The target is a DUF1330 domain-containing protein from Acinetobacter, and the sequence shown may be just one domain of it. The site follows a helix into a loop and on to a strand, presenting a mixture of charged, polar and aromatic side chains.

Target sequence: MSAYIILIRKELKNKDEMKTYTTLARQASQGFNAEPIVFYGQSIALENIESDGVAIIKFSSMQEAQDWYRSDAYQQAKKHRDLAGEYIVILTEGLS

Starting antibody Fv, heavy and light variable domains: VH: QVQLVQSGAEVKKPGASVKVSCKAFGYTFTSSGIHWVRQAPGQGLEWVGWINPNDGGARYAQKFQGRVTMTRDTSISTAYMELSRLRSDDTAVYYCARDLFSKNELGYSWGQGTMVTVSS VL: DIQMTQSPSSVSASVGDRVTIACQASQYIYYVLNWYQQRPGKAPQLLIYADDKLQSGVPSRFSGSGSGTDFTLTINSLQPEDFATYYCQQDLIHLWTFGGGTKLEIK

Predicted structure:
Amino acid sequence: MSAYIILIRKELKNKDEMKTYTTLARQASQGFNAEPIVFYGQSIALENIESDGVAIIKFSSMQEAQDWYRSDAYQQAKKHRDLAGEYIVILTEGLS
Amino acid sequence: QVQLVQSGAEVKKPGASVKVSCKAFGYTFTSSGIHWVRQAPGQGLEWVGWINPNDGGARYAQKFQGRVTMTRDTSISTAYMELSRLRSDDTAVYYCARDLFSKNELGYSWGQGTMVTVSS
Amino acid sequence: DIQMTQSPSSVSASVGDRVTIACQASQYIYYVLNWYQQRPGKAPQLLIYADDKLQSGVPSRFSGSGSGTDFTLTINSLQPEDFATYYCQQDLIHLWTFGGGTKLEIK
Repeated sequence: MSAYIILIRKELKNKDEMKTYTTLARQASQGFNAEPIVFYGQSIALENIESDGVAIIKFSSMQEAQDWYRSDAYQQAKKHRDLAGEYIVILTEGLS
Repeated sequence: QVQLVQSGAEVKKPGASVKVSCKAFGYTFTSSGIHWVRQAPGQGLEWVGWINPNDGGARYAQKFQGRVTMTRDTSISTAYMELSRLRSDDTAVYYCARDLFSKNELGYSWGQGTMVTVSS
Repeated sequence: DIQMTQSPSSVSASVGDRVTIACQASQYIYYVLNWYQQRPGKAPQLLIYADDKLQSGVPSRFSGSGSGTDFTLTINSLQPEDFATYYCQQDLIHLWTFGGGTKLEIK
């Protein structure tokens, strides 16, 4: 079963930290079957949330996505994401 | 020093298959993905796909889906790209490239290229 | 899939000139735009990464600018070794797309 990490950015606070995060997160994806299917394209907040961007990353399984999220490399990148902006992040299982 | 060394030039007939190898040196082979990119004579660069050396998971450009297979042998730090049902417009130099890595800065390493010629 | 449209397809210039090359993405991309130089018979070499960051060892006459969908490579004061083909590339996680290339020729 595929799995999806959904990152909803509520507010970008620091562009330099976002650049650093983006670079480190791409490095942290090495060794994983991460696939970006949405990456900050045009998005419209239709109800009950303010958002200035959305990323959705597909993984081959819930376990792989959790291993990626918990990896030392990703957690180092996340320190910069925490400084760069406010996010809602959800891991969910897909249909196939 | 990071280095990717590819197999030698190939001459094939239409309908055949070709398998190009890419041997990695100077880094832990499973630490980075391997991309494959081709370039027809006088033309631009075209992404073919990517392989995860850890588990062999691969992603292929839509144009090549169904004709390309990417594999690896971790015991000899080597990645492979096999392209089947060759046509004359598959004539190109095929490159492997190490995905994103860091030694104080971002970098990529490219192999020297493998010329594949498809002619009757 | 993201499309990368590069213009012009070729440009003629003289040593000492300033040249700009444009690259347009079919949708917004964030911090994942690279520029490569390719000399005849050689593998491509990275010049610019993360939209505007200069790769180590690359002369400062090269610069990248732009964001979102519109990006520019600028070469100030062209040198003889700069006559080559240039490609933009988006580098999403495990997925690459190249622009069509711009051949920079001596006038």

Residues are numbered sequentially along each chain, and those labelled heavy or light are the antibody's. All structures and changes in binding come from computation rather than experiment. Each round makes one swap in the parent sequence, meaning the best design so far.

The first round tries heavy D55->T, and predicted affinity falls. In CDR-H2, both side chains hydrogen-bond to target N33, and threonine removes a negative charge near target E64, which ought to help. Heavy L106 loses contact with target T23, but the local contacts leave the result unexplained.

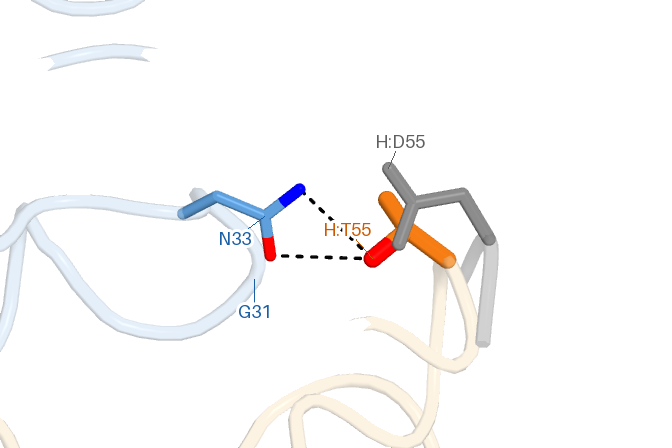
Heavy D55->T beside target G31 and N33, with the old side chain gray, the new one orange and target residues blue. Dashes in these pictures mark polar contacts in a single prediction; the text follows the consensus of the predictions, so the two can differ.

With heavy F101->R, predicted affinity holds about level. Either residue at this CDR-H3 position only grazes target Q27, so the added charge finds no partner. The parent sequence is kept, as it is after any tie or loss.

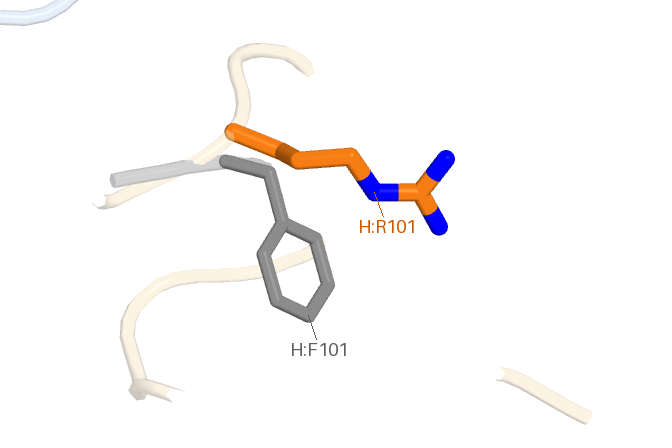
Heavy F101->R, with no target residue near enough to draw.

Light L92->G makes the modelled interface deteriorate. This CDR-L3 leucine rests against target P36 and F39. Glycine offers a backbone hydrogen bond to target R26, and heavy F101 settles against the helix, but apparently neither makes up for the lost hydrophobic packing.

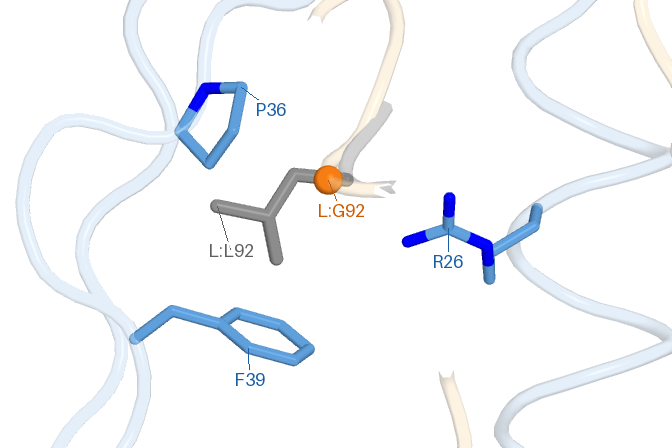
Light L92->G with target R26, P36 and F39.

Light Y31->N leaves predicted affinity about the same. The CDR-L1 tyrosine lies across target M18, K19 and T22, whereas asparagine makes no lasting contact. New salt bridges, from heavy D99 to target R26 and from light D51 to target K19, may compensate.

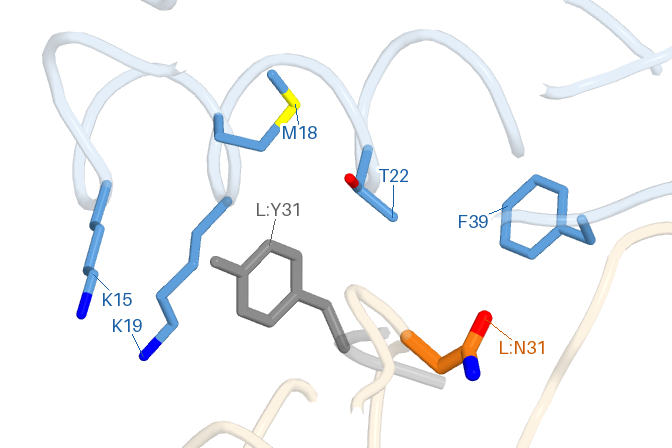
Light Y31->N near target M18, K19 and T22.

After light I93->R, predicted affinity falls sharply. Isoleucine in CDR-L3 nestles among target R26, A34 and P36. Arginine forms a salt bridge with target E35 and a hydrogen bond to the target P36 backbone, but the antibody shifts and heavy N52 lets go of target G31. The long, charged side chain probably cannot fit without disturbing the wider interface.

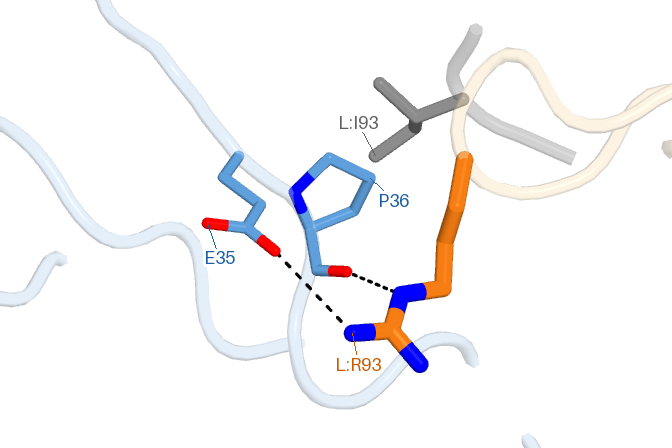
Light I93->R by target E35 and P36, with the old binder laid onto the new pose.

Next is heavy D99->E, and the modelled interface is no better or worse. The longer CDR-H3 acid keeps the hydrogen bond to target Q30 and reaches target R26 for a salt bridge. Meanwhile heavy L100 and L106 lose their packing against the helix, perhaps cancelling the gain.

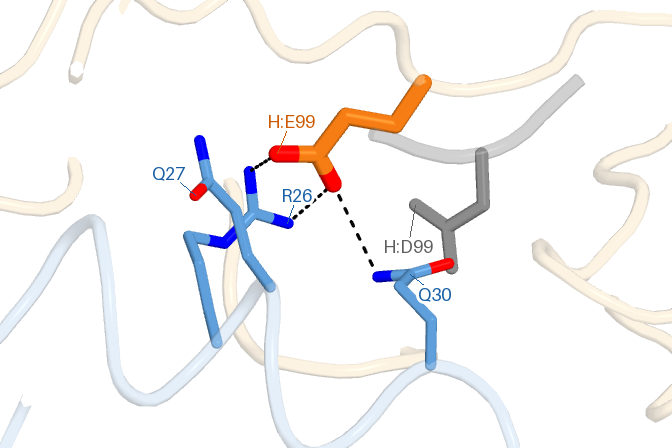
Heavy D99->E with target R26, Q27 and Q30.

Heavy D55->H brings a steep fall in predicted affinity. Aspartate hydrogen-bonds to target N33, while with histidine the antibody cannot be placed reliably at all. The ring may be too bulky here, though there are no trustworthy contacts to confirm that.

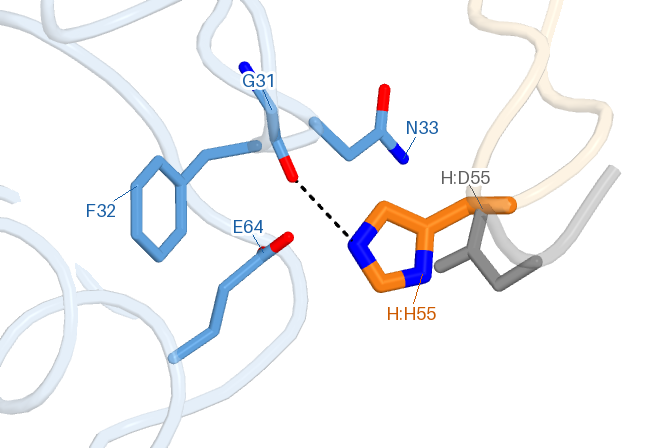
Heavy D55->H near target G31, F32, N33 and E64.

Heavy D55->S causes the modelled interface to deteriorate. Serine keeps the bond to target N33, but heavy N54 and light H94 lose hydrogen bonds to the backbone of target G31 and S29, respectively. Since small replacements also do worse, bulk cannot be the whole story; aspartate may help hold CDR-H2 in shape.

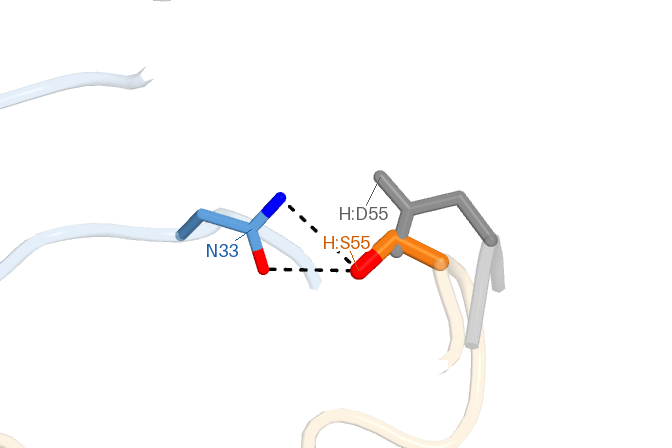
Heavy D55->S beside target N33.

Predicted affinity hardly moves with heavy L106->V. Both leucine and valine touch target T23 from CDR-H3, suggesting that the shorter hydrophobic side chain is enough.

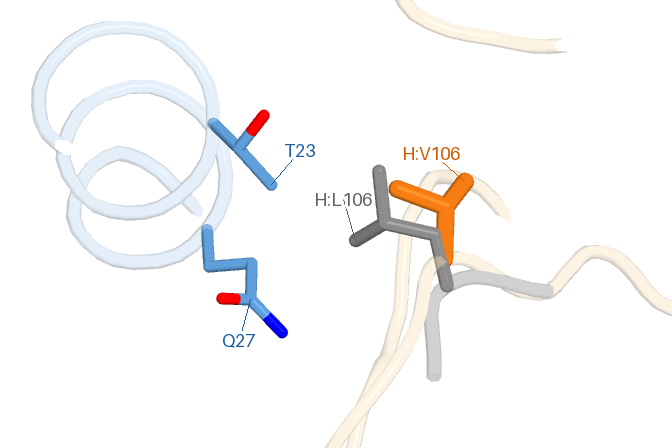
Heavy L106->V with target T23 and Q27.

With light Y30->E, predicted affinity rises. Tyrosine in CDR-L1 leans on target F39 and Y40. Glutamate retains contact with the latter and adds a salt bridge to target R9, while light Y28 also meets target Y40. Pairing with the arginine seems worth more than the packing given up. This swap enters the parent sequence.

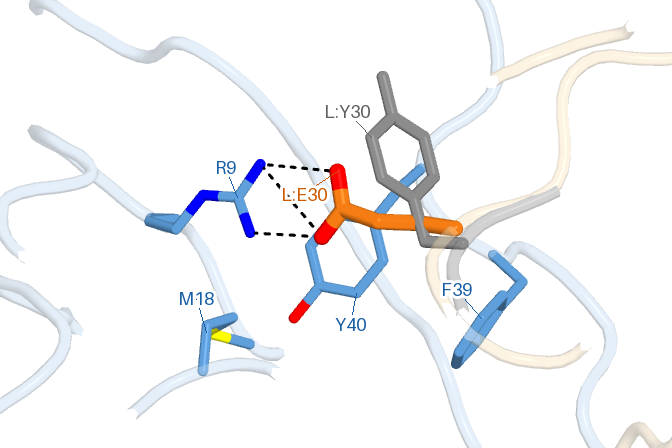
Light Y30->E among target R9, M18, F39 and Y40.

Heavy S102->T makes little difference to predicted affinity. The CDR-H3 serine merely brushes target Q27 and threonine has no stable contact, so this position looks peripheral.

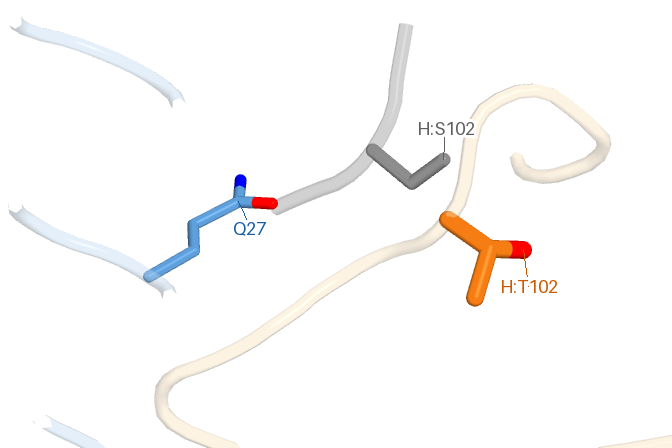
Heavy S102->T near target Q27.

The round with light Y28->W yields an equally good modelled interface. Either CDR-L1 ring sits against target Y40, and the larger one brings no evident benefit.

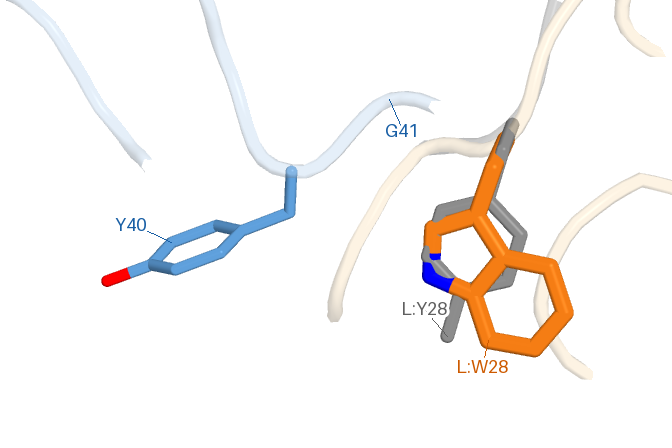
Light Y28->W with target Y40 and G41.

For heavy N54->R, predicted affinity stays roughly where it is. Arginine preserves this CDR-H2 position's hydrogen bond to the backbone of target G31 and adds some packing there. The shared bond may be why such different residues perform alike.

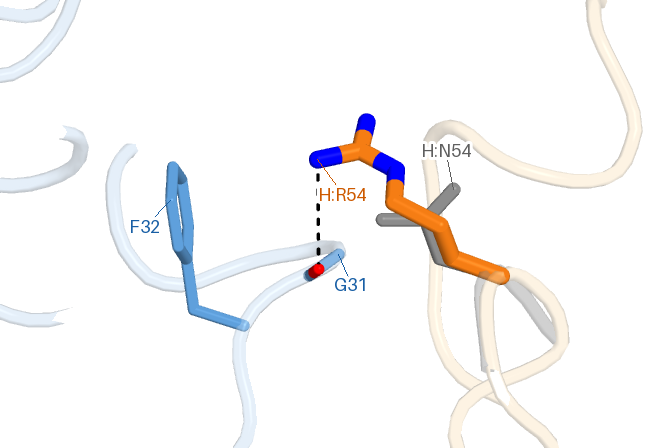
Heavy N54->R beside target G31 and F32.

Light Y31->F leaves predicted affinity essentially unchanged. The ring still covers target M18 and K19, exchanging target T22 for K15. The hydroxyl appears dispensable, consistent with the earlier tolerance of asparagine.

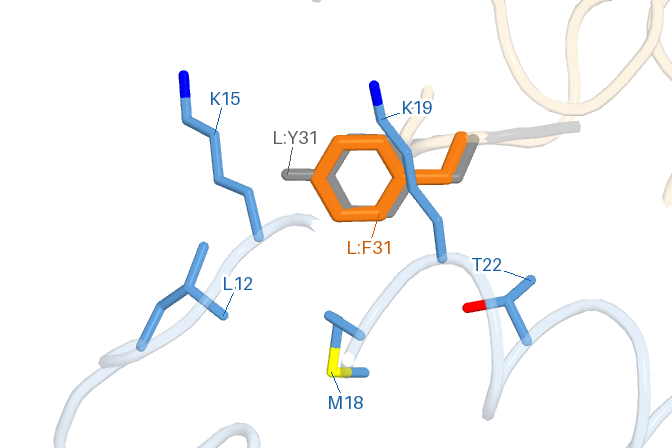
Light Y31->F with target K15, M18, K19 and T22.

Light K53->R improves the modelled interface. Lysine in CDR-L2 scarcely reaches target K19. Arginine lies along that residue, forms a salt bridge with target D16, and hydrogen-bonds to both the D16 backbone and target T20. Its broad guanidinium group can serve several partners at once, which likely explains a gain with no change in charge. The swap is carried forward.

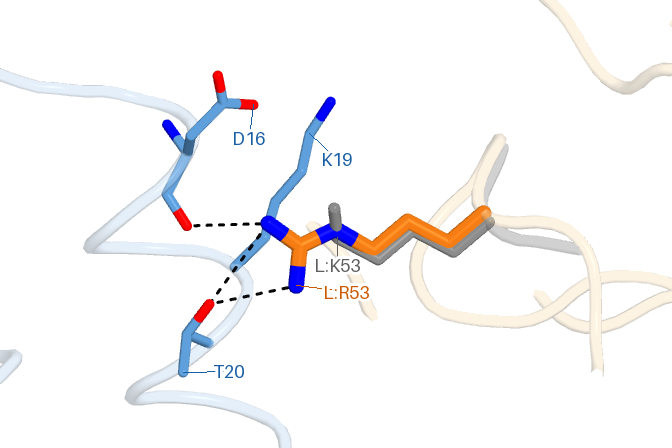
Light K53->R with target D16, K19 and T20.

On making light E30->M, predicted affinity falls a long way. Methionine touches target M18 and Y40 but cannot keep the salt bridge to target R9. The bridge from heavy R59 to target E35 also disappears, as does light Y28's contact with target Y40. With both tyrosine and methionine behind glutamate, negative charge looks like the important feature.

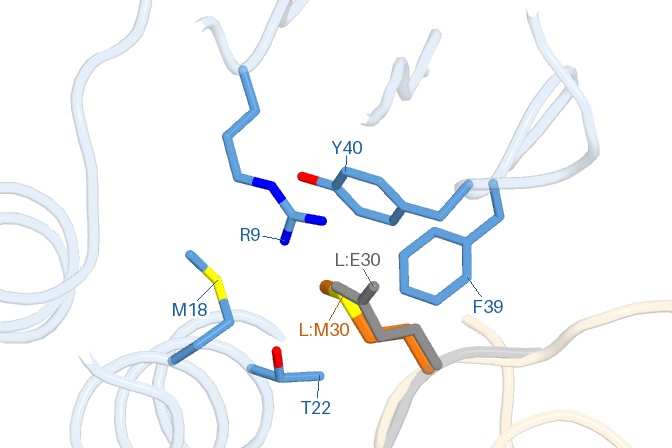
Light E30->M near target R9, M18 and Y40.

Heavy D99->L follows, and predicted affinity rises. In the current parent sequence, aspartate forms a salt bridge with target R26 and hydrogen bonds with target Q30. Leucine gives these up and lies against target Q27 and Q30. Heavy S32 now hydrogen-bonds to target Q30, and heavy F101 meets target L24 and Q27. Given that glutamate only ties, nonpolar packing may suit this spot better than an acid, which is costly to strip of water. The parent sequence takes this swap.

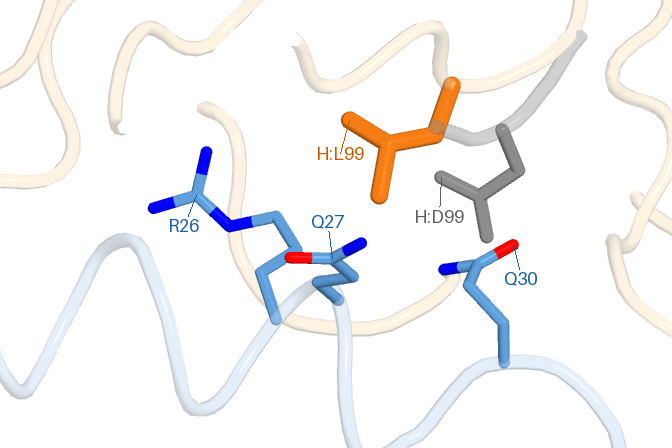
Heavy D99->L with target R26, Q27 and Q30.

The best design in the series is light Y30->E + light K53->R + heavy D99->L. Its predicted affinity is far above that of the start, and its interface is modelled with confidence.

Final sequences: VH: QVQLVQSGAEVKKPGASVKVSCKAFGYTFTSSGIHWVRQAPGQGLEWVGWINPNDGGARYAQKFQGRVTMTRDTSISTAYMELSRLRSDDTAVYYCARLLFSKNELGYSWGQGTMVTVSS VL: DIQMTQSPSSVSASVGDRVTIACQASQYIEYVLNWYQQRPGKAPQLLIYADDRLQSGVPSRFSGSGSGTDFTLTINSLQPEDFATYYCQQDLIHLWTFGGGTKLEIK

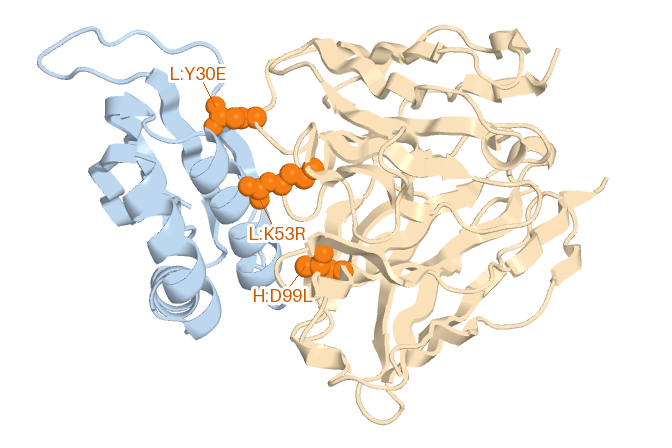
The whole final complex, with the target pale blue, the binder pale orange and side chains that differ from the start as orange spheres.

Against this target, the predictions favor a light chain that matches the site's charges: glutamate at light 30 for target R9, and arginine at light 53 for target D16 and T20. They also favor hydrophobic light L92 and I93 against the patch around target P36 and F39. On the heavy chain, they prefer leucine at 99 against target Q27 and Q30, and aspartate at 55 beside target N33.

The final model also retains salt bridges from light D52, light D91 and heavy R59 to target K19, R26 and E35, respectively, and hydrogen bonds from heavy N52 and light H94 to the target backbone, although no swap tests their worth. Light 28 and 31 and heavy 54, 101, 102 and 106 tolerate the alternatives tried, though heavy 101 is tested only before it packs against the helix. The changes to avoid, by these predictions, are removing the charge at light 30, stripping the side chain from light 92, putting arginine at light 93, and replacing heavy D55, even with a residue that keeps its hydrogen bond.